Target, a DUF3144 domain-containing protein from Betaproteobacteria: MTTERSSNISQDDQVFFDLVTRFINEANKMNDEKHHRSRVSAALLFAAARYNAFTWMHRGDDNNPGQTADEAEKFFAAHYRSMFLENVEFLKARAD

Starting design, an 81-residue minibinder: HKESSESESDEEEDEEFNKYLAESLKPFENMEKAMEEMKKELKQMPDDEESKKKKRNLKKRIRVMRRMIKRMRELMGFLGQ

In silico complex, binder last:
């Protein structure tokens, strides 16, 4: 259970978003190399699924013991849905 | 002749998309600074009709950025970090 006083941005938060930025910059480089943006977007989604599946399978029994692949899929799907919608909201607010 | 016109339009859309995406990443280069600047700007905005929409959008951006951070923390916790 996280505390509500953790609204400040931590160094770990910044490191995470630095990694996000690096992934996006690589996707832009692929588009600059004439790969259509839809192809790059699809490739990125597949890469995320494969990497997250591997990370989950290698998580160790201490982390989410007894969790099934179906339960993990539901977690990732729900978080992807939320992050996608949050990004749409964020980008719309910047346009205003 | 006609085909180059269509091809140029698609390239312009890709370039504009990439530029917009790159600009959207700027707040995440230093998130603490970006959040502090948005909160400070919000506090300094007058309570008049012309500022109302901008104020609402700025509040929304702050809330969404907080939700993004919360999602990221939950994801890292799920994976054992």
């Amino acid at each position: 259970m996280t505390t509500e006083r953790s609204s400040n941005i931590s160094q770990d938060d910044q490191v995470f978003f630095d990694l996000v930025t690096r992934f996006i910059n690589e996707a832009n480089k692929m588009n600059d190399e004439k790969h259509h943006r839809s192809r790059v977007s699809a490739a990125l989604l597949f890469a995320a699924a494969r990497y997250n599946a591997f990370t989950w399978m290698h998580r160790g029994d201490d982390n989410n013991p007894g969790q099934t692949a179906d339960e993990a899929e539901k977690f990732f799907a729900a978080h992807y849905r939320s992050m996608f919608l949050e990004n749409v909201e964020f980008l719309k607010a910047r346009a205003d | 002749h006609k085909e180059s016109s269509e091809s140029e339009s698609d390239e312009e859309e890709d370039e504009e998309f990439n530029k917009y995406l790159a600009e959207s990443l700027k707040p995440f280069e230093n998130m603490e600074k970006a959040m502090e600047e948005m909160k400070k700007e919000l506090k300094q905005m007058p309570d008049d009709e012309e500022s109302k929409k901008k104020k609402r959008n700025l509040k929304k951006r702050i809330r969404v950025m907080r939700r993004m951070i919360k999602r990221m923390r939950e994801l890292m916790g799920f994976l054992g970090q």

The site is mostly helical. The target offers hydrophobic side chains, including Phe16, Phe17, Phe75, Phe76 and Phe90, along with charged ones such as Asp13, Arg37, Glu86 and Glu89. The binder meets it with three helices.

All structures and binding outcomes here are predictions from a modelled interface, not measurements. Each design is made from, and compared with, the best one so far, called the reference.

## Design 1: position 28

F28D lowers predicted affinity. In binder helix 1, Phe28 rests against the target's Phe17 and Phe90, while its backbone hydrogen-bonds to target Gln14. With aspartate, the binder cannot be placed reliably. A small charged group probably makes a poor substitute for a ring between aromatic neighbours.

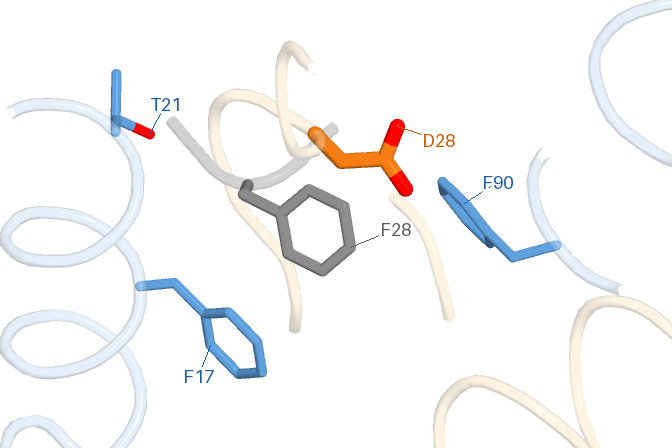
F28D near target Phe17, Thr21 and Phe90, with the old side chain gray, the new one orange and target residues blue. Dashes in these pictures mark polar contacts in a single prediction; some don't hold up in repeat predictions, and the text doesn't count them.

## Design 2: positions 20, 28 and 31

With Y20M, F28I and M31S, the modelled interaction gets much weaker. Binder Tyr20 hydrogen-bonds to the backbone of target Leu91, and Met31, in helix 2, lies against target Ile9, Gln14 and Phe17. The replacements remove a hydroxyl, the Phe28 ring and a long nonpolar chain. No dependable pose emerges, and their effects cannot be separated.

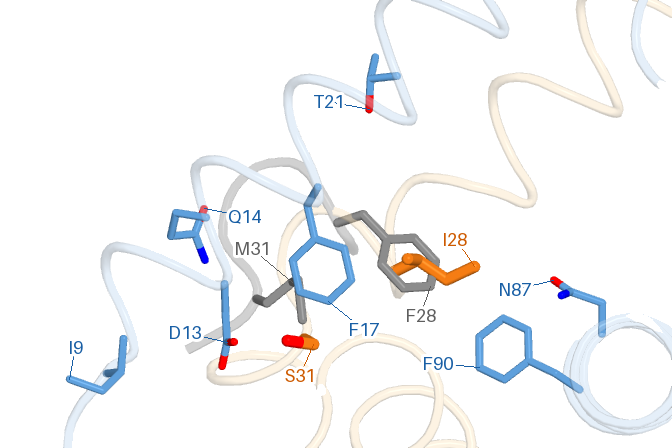
F28I and M31S among target residues including Ile9, Gln14, Phe17 and Phe90.

## Design 3: position 61

R61I is predicted to stabilize the complex. Arg61, in binder helix 3, touches target Ala93 and Arg94; isoleucine keeps both and adds Phe90. It plausibly helps by covering that ring and removing a positive charge near Arg94. Elsewhere, binder Asn18 gains target Asn28 and Asp32, and binder Pro27 gains Arg94, while binder Asn57 loses target Asp96. This design becomes the reference.

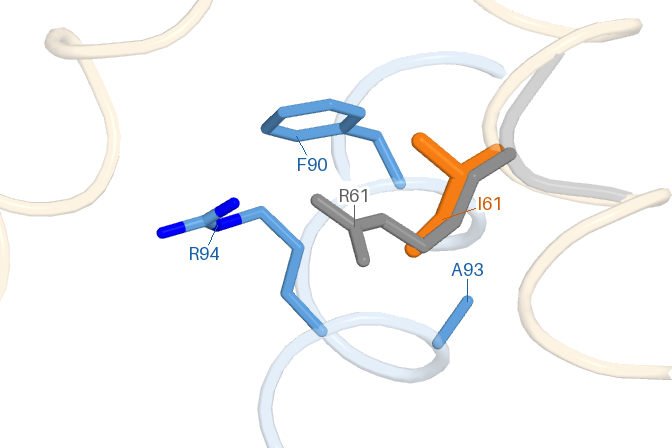
R61I beside target Phe90, Ala93 and Arg94.

## Design 4: position 23

Predicted affinity is much lower with E23I. Glu23, in binder helix 1, only grazes target Arg94, and isoleucine finds no lasting partner. The contacts just gained by binder Asn18 and Pro27 disappear, although binder Glu32 reaches target Ile9. Helix 1 may shift, but the local contacts do not explain so large a loss.

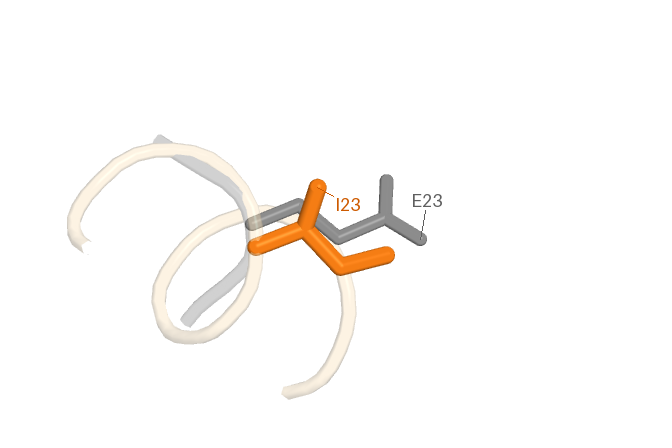
E23I, with no target residue close enough to draw.

## Design 5: positions 68, 72 and 75

Together, M68R, M72L and L75F are predicted to destabilize the complex severely. All lie in binder helix 3. Met68 touches the target's Glu86, Asn87 and Phe90; Met72 its Asp13, Phe16 and Phe17; and Leu75 its Phe75, Phe76, His79 and Met83. The new pose is too uncertain to read. Added charge, branching or bulk could each disturb this largely nonpolar face.

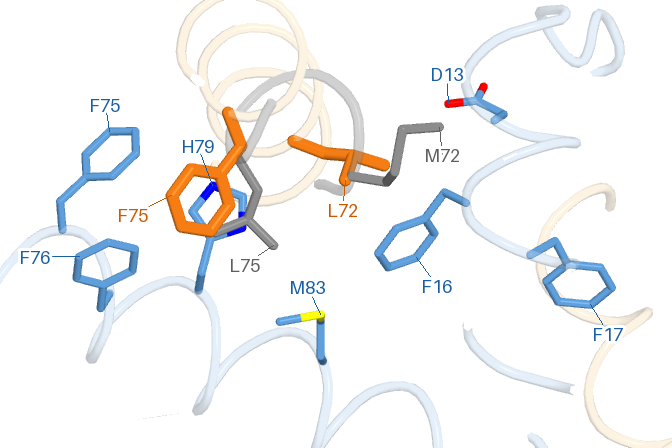
L75F and M72L near target Phe16, Phe17, Phe75, Phe76, His79 and Met83.

## Design 6: position 14

D14I makes the modelled interaction stronger. In binder helix 1, Asp14 forms a salt bridge with target Arg37, whereas isoleucine leans against target Asn31. Exposed salt bridges often contribute little because water competes for both charges, so the nonpolar contact may be worth more here. The reference now carries R61I and D14I.

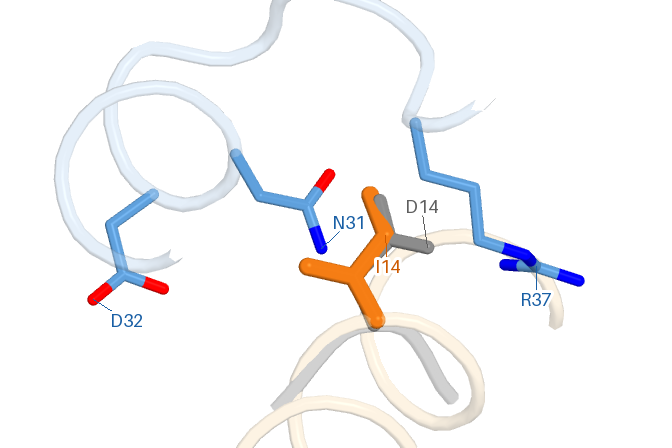
D14I near target Asn31, Asp32 and Arg37.

## Design 7: position 25

L25M leaves predicted affinity about the same. Leu25, in binder helix 1, touches target Ile24. Methionine keeps that contact and reaches target Thr21, while binder Met31 picks up target Gln14. Either nonpolar side chain seems adequate, and the reference keeps leucine.

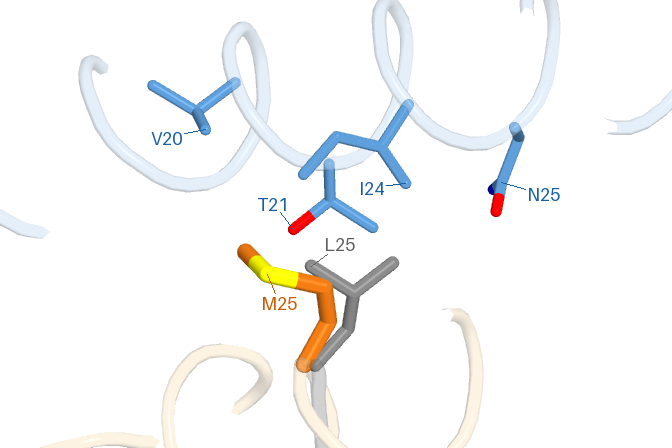
L25M near target Val20, Thr21, Ile24 and Asn25.

## Design 8: positions 20, 28 and 31

The combination Y20I, F28I and M31P sharply lowers predicted affinity. Binder position 20 has no stable partner before or after. Ile28 and Pro31 still touch target Phe17, but the first loses Phe90, the second loses Ile9, and the backbone hydrogen bonds from binder positions 28, 29 and 31 to target Gln14 vanish. Proline lacks a backbone NH and may distort this turn, though no replacement can be blamed alone.

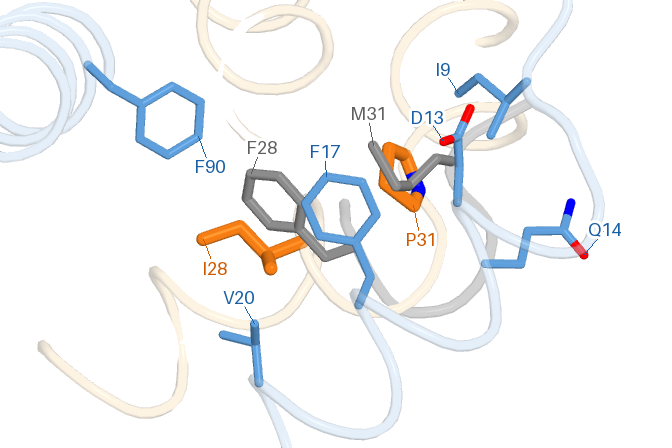
F28I and M31P among target residues including Ile9, Gln14, Phe17 and Phe90.

## Design 9: position 75

With L75A, the modelled interaction gets weaker. Binder Leu75 fills the space among target Phe75, Phe76, His79 and Met83, while alanine merely brushes Phe75 and His79. This single replacement suggests that the pocket needs more nonpolar volume than a methyl group supplies.

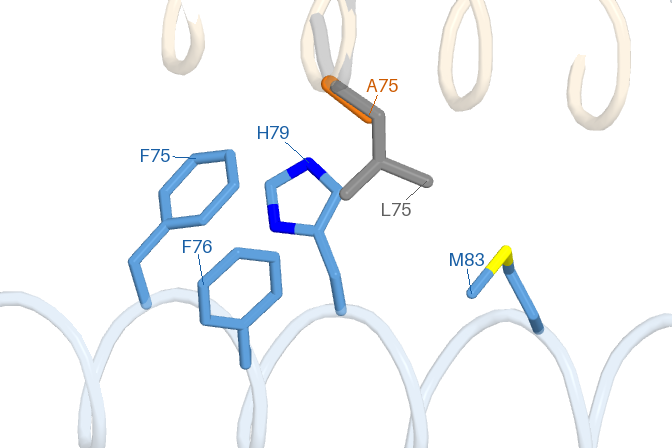
L75A beside target Phe75, Phe76, His79 and Met83.

## Design 10: position 71

R71E is predicted to destabilize the complex. Arg71, in binder helix 3, runs along target His79, Ser82 and Met83 and forms a salt bridge with Glu86. Glutamate hydrogen-bonds to Ser82 but puts a negative charge near Glu86. The binder also loses the Arg67 salt bridge to target Glu89 and the Glu74 hydrogen bond to His79. Both arginine's reach and its charge probably matter.

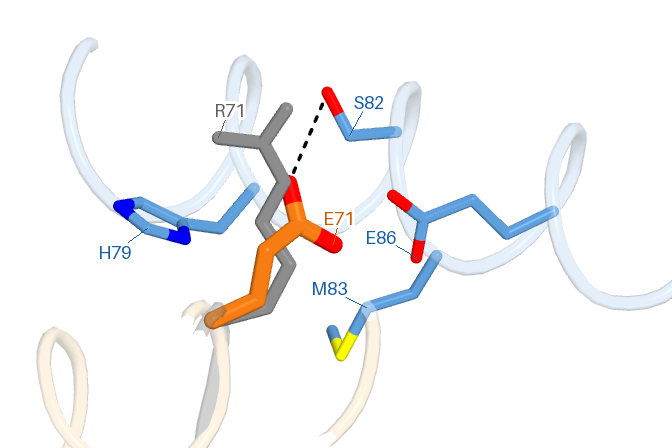
R71E beside target His79, Ser82, Met83 and Glu86.

## Design 11: positions 27, 30 and 75

Predicted affinity falls steeply with P27L, N30Y and L75V. Binder position 27 trades target Arg94 for Phe90, and loop position 30 only skims target Gln14 with either side chain. Binder Val75 keeps target Phe75 and His79 but loses Phe76 and Met83. An underfilled pocket would agree with L75A, although the other replacements may contribute.

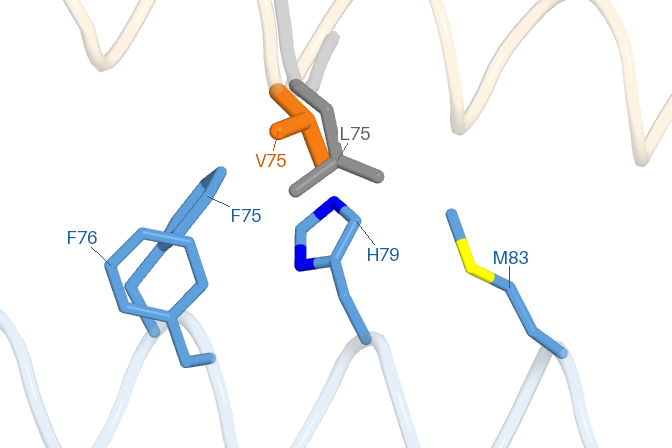
L75V beside target Phe75, Phe76, His79 and Met83.

## Design 12: positions 24, 72 and 76

S24N, M72A and M76L together raise predicted affinity. In binder helix 1, Ser24 scarcely reaches the target, whereas the longer asparagine touches target Leu91 and hydrogen-bonds to Arg94. In helix 3, Ala72 retains target Phe16 and Phe17, and Leu76 retains Phe16. Binder Phe17, Asn18 and Leu21 form new interactions with target Asn28, as binder Ile14 and Asn18 leave target Asn31.

The new hydrogen bond or a closer fit of the smaller side chains could explain the gain, but none is tested alone. All three join the reference.

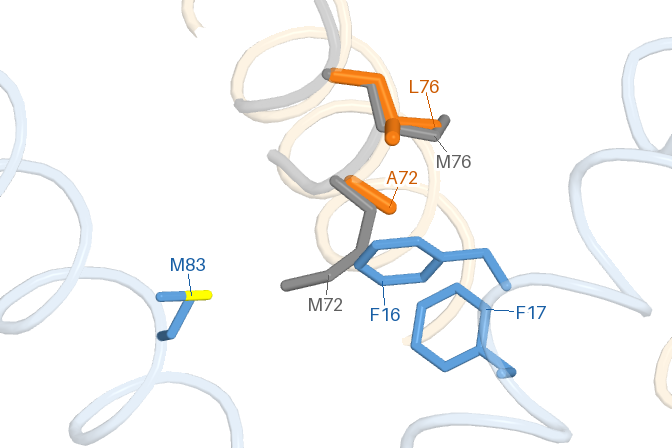
M72A and M76L near target Phe16, Phe17 and Met83.

## Design 13: position 39

The modelled interaction is essentially unchanged by K39H. At this position in binder helix 2, neither lysine nor histidine holds a contact with the target, which probably explains the tolerance. Binder Met31 gains target Asp13 and Gln14 without evident benefit, and the reference stays.

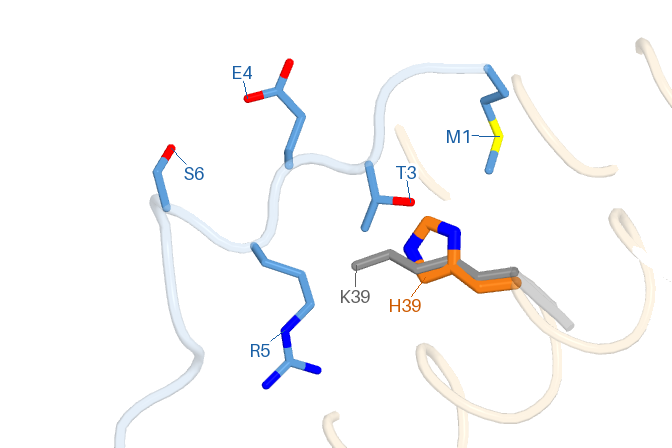
K39H with target Met1, Thr3, Glu4, Arg5 and Ser6.

## Design 14: positions 28, 30 and 53

F28W, N30Q and K53E are predicted to destabilize the complex greatly. No trustworthy pose remains, so only the old contacts can guide us. Tryptophan may be too large for the place binder Phe28 occupies against target Phe17 and Phe90. Binder Lys53, in helix 3, touches target Asp96, which could repel glutamate. Binder Asn30 has only a marginal contact with target Gln14 to lose.

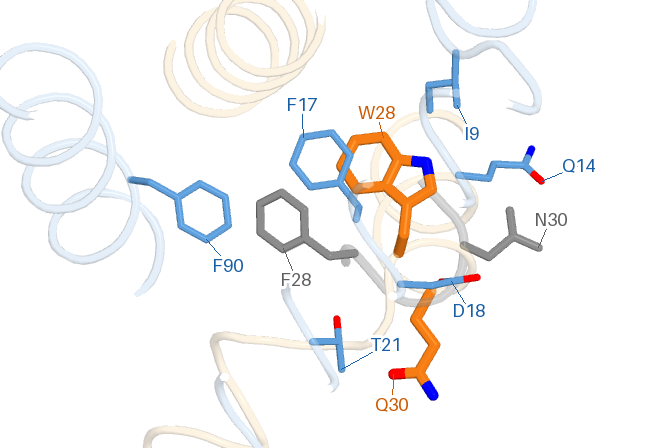
F28W and N30Q among target residues including Gln14, Phe17 and Phe90.

## Design 15: position 71

R71S makes the modelled interaction far weaker. Serine hydrogen-bonds to target Glu86, but the binder gives up Arg71's salt bridge there and its contacts with target Ser82 and Met83. Binder Phe17 also loses target Asn28, while binder Asn18 gains Asp32. Since a neutral residue also fares badly, repulsion is unlikely to be the whole story of R71E: the long, positive side chain itself appears valuable.

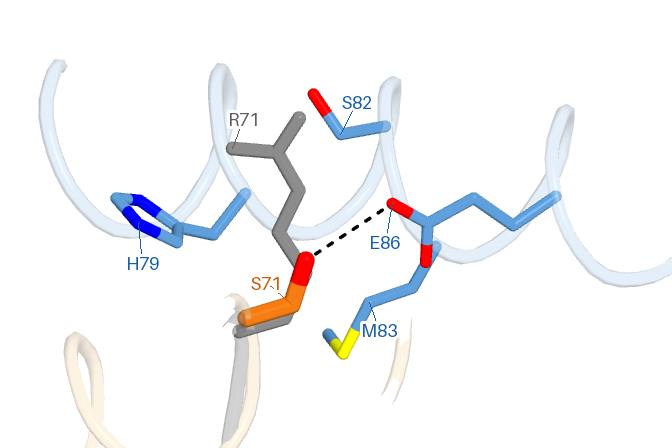
R71S beside target His79, Ser82, Met83 and Glu86.

## Design 16: positions 27, 72 and 75

With P27Y, A72V and L75P, predicted affinity is far lower. Binder Tyr27 keeps target Phe90 and Arg94, and Val72 keeps target Phe16 and Phe17. Pro75, however, loses all of leucine's pocket contacts, and neighbouring Glu74 loses its hydrogen bond to target His79. An empty pocket and a proline-disturbed helix are likely causes, though this design cannot isolate them.

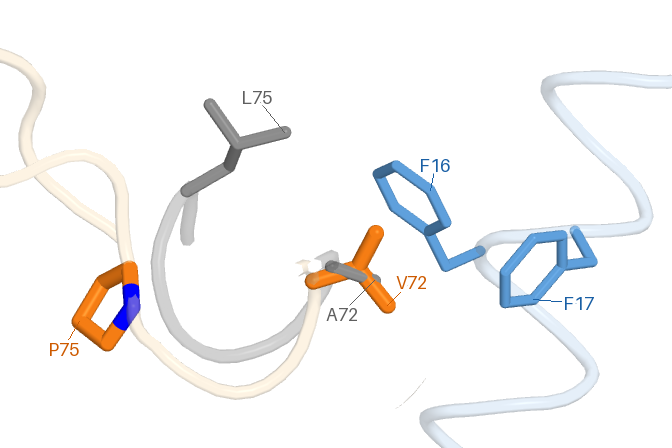
L75P and A72V near target Phe16 and Phe17, with the old binder laid onto the new pose.

## Design 17: position 19

K19S has no appreciable effect on predicted affinity. Neither side chain engages the target from this position in binder helix 1, so swapping one polar residue for another plausibly matters little. The reference keeps lysine.

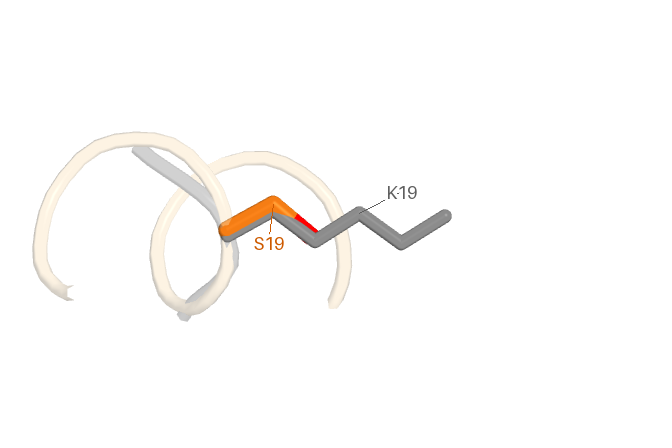
K19S, with no target residue near enough to show.

## Design 18: positions 13, 64 and 78

The modelled interaction becomes much weaker with E13Q, V64I and F78D. Neutral Gln13 gives up the binder's salt bridge to target Arg37, and binder Ile64 keeps target Glu89 and Phe90 but loses Glu86. Phe78, late in helix 3, nestles among target Trp56, Gln67, Ala72, Phe75 and Phe76, with a backbone hydrogen bond to Asn64. Aspartate retains only Phe75. Losing the ring from this aromatic pocket may dominate, but the replacements are not tested separately.

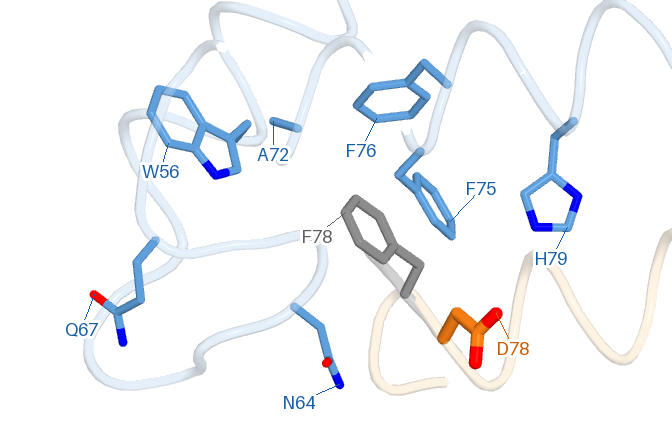
F78D among target residues including Trp56, Asn64, Phe75 and Phe76.

## The final design and its target

The best design is design 12, which carries D14I, S24N, R61I, M72A and M76L. Its predicted affinity is far higher than that of the starting design, and its interface is modelled with confidence.

Final sequence: HKESSESESDEEEIEEFNKYLAENLKPFENMEKAMEEMKKELKQMPDDEESKKKKRNLKKIIRVMRRMIKRARELLGFLGQ

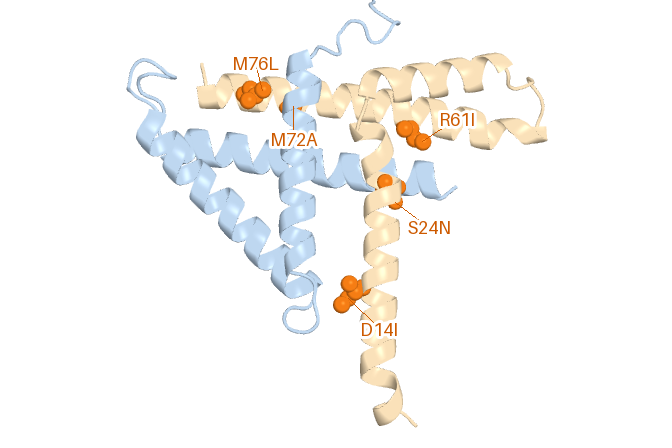
The whole final complex, with the target pale blue, the binder pale orange and side chains that differ from the start as orange spheres.

The predictions favor nonpolar side chains fitted to the target's aromatic surfaces. Single replacements support binder Phe28 against target Phe17 and Phe90, Ile61 beside Phe90, and Leu75 in the pocket by target Phe76 and Met83. They also favor isoleucine over aspartate at binder position 14, and the long, positive Arg71 opposite target Glu86.

Evidence from combined replacements is less direct. It supports binder Met31, Met68 and Phe78, a hydrogen-bonding Asn24 facing target Arg94, and Ala72 with Leu76 against target Phe16. Binder positions 19 and 39 tolerate the polar alternatives tried, and position 25 accepts leucine or methionine.

The predictions argue against acidic residues in the aromatic pockets, shrinking Leu75, shortening or reversing the charge of Arg71, and prolines at binder positions 31 and 75. They also favor keeping Glu23, even though its side chain makes little contact with the target.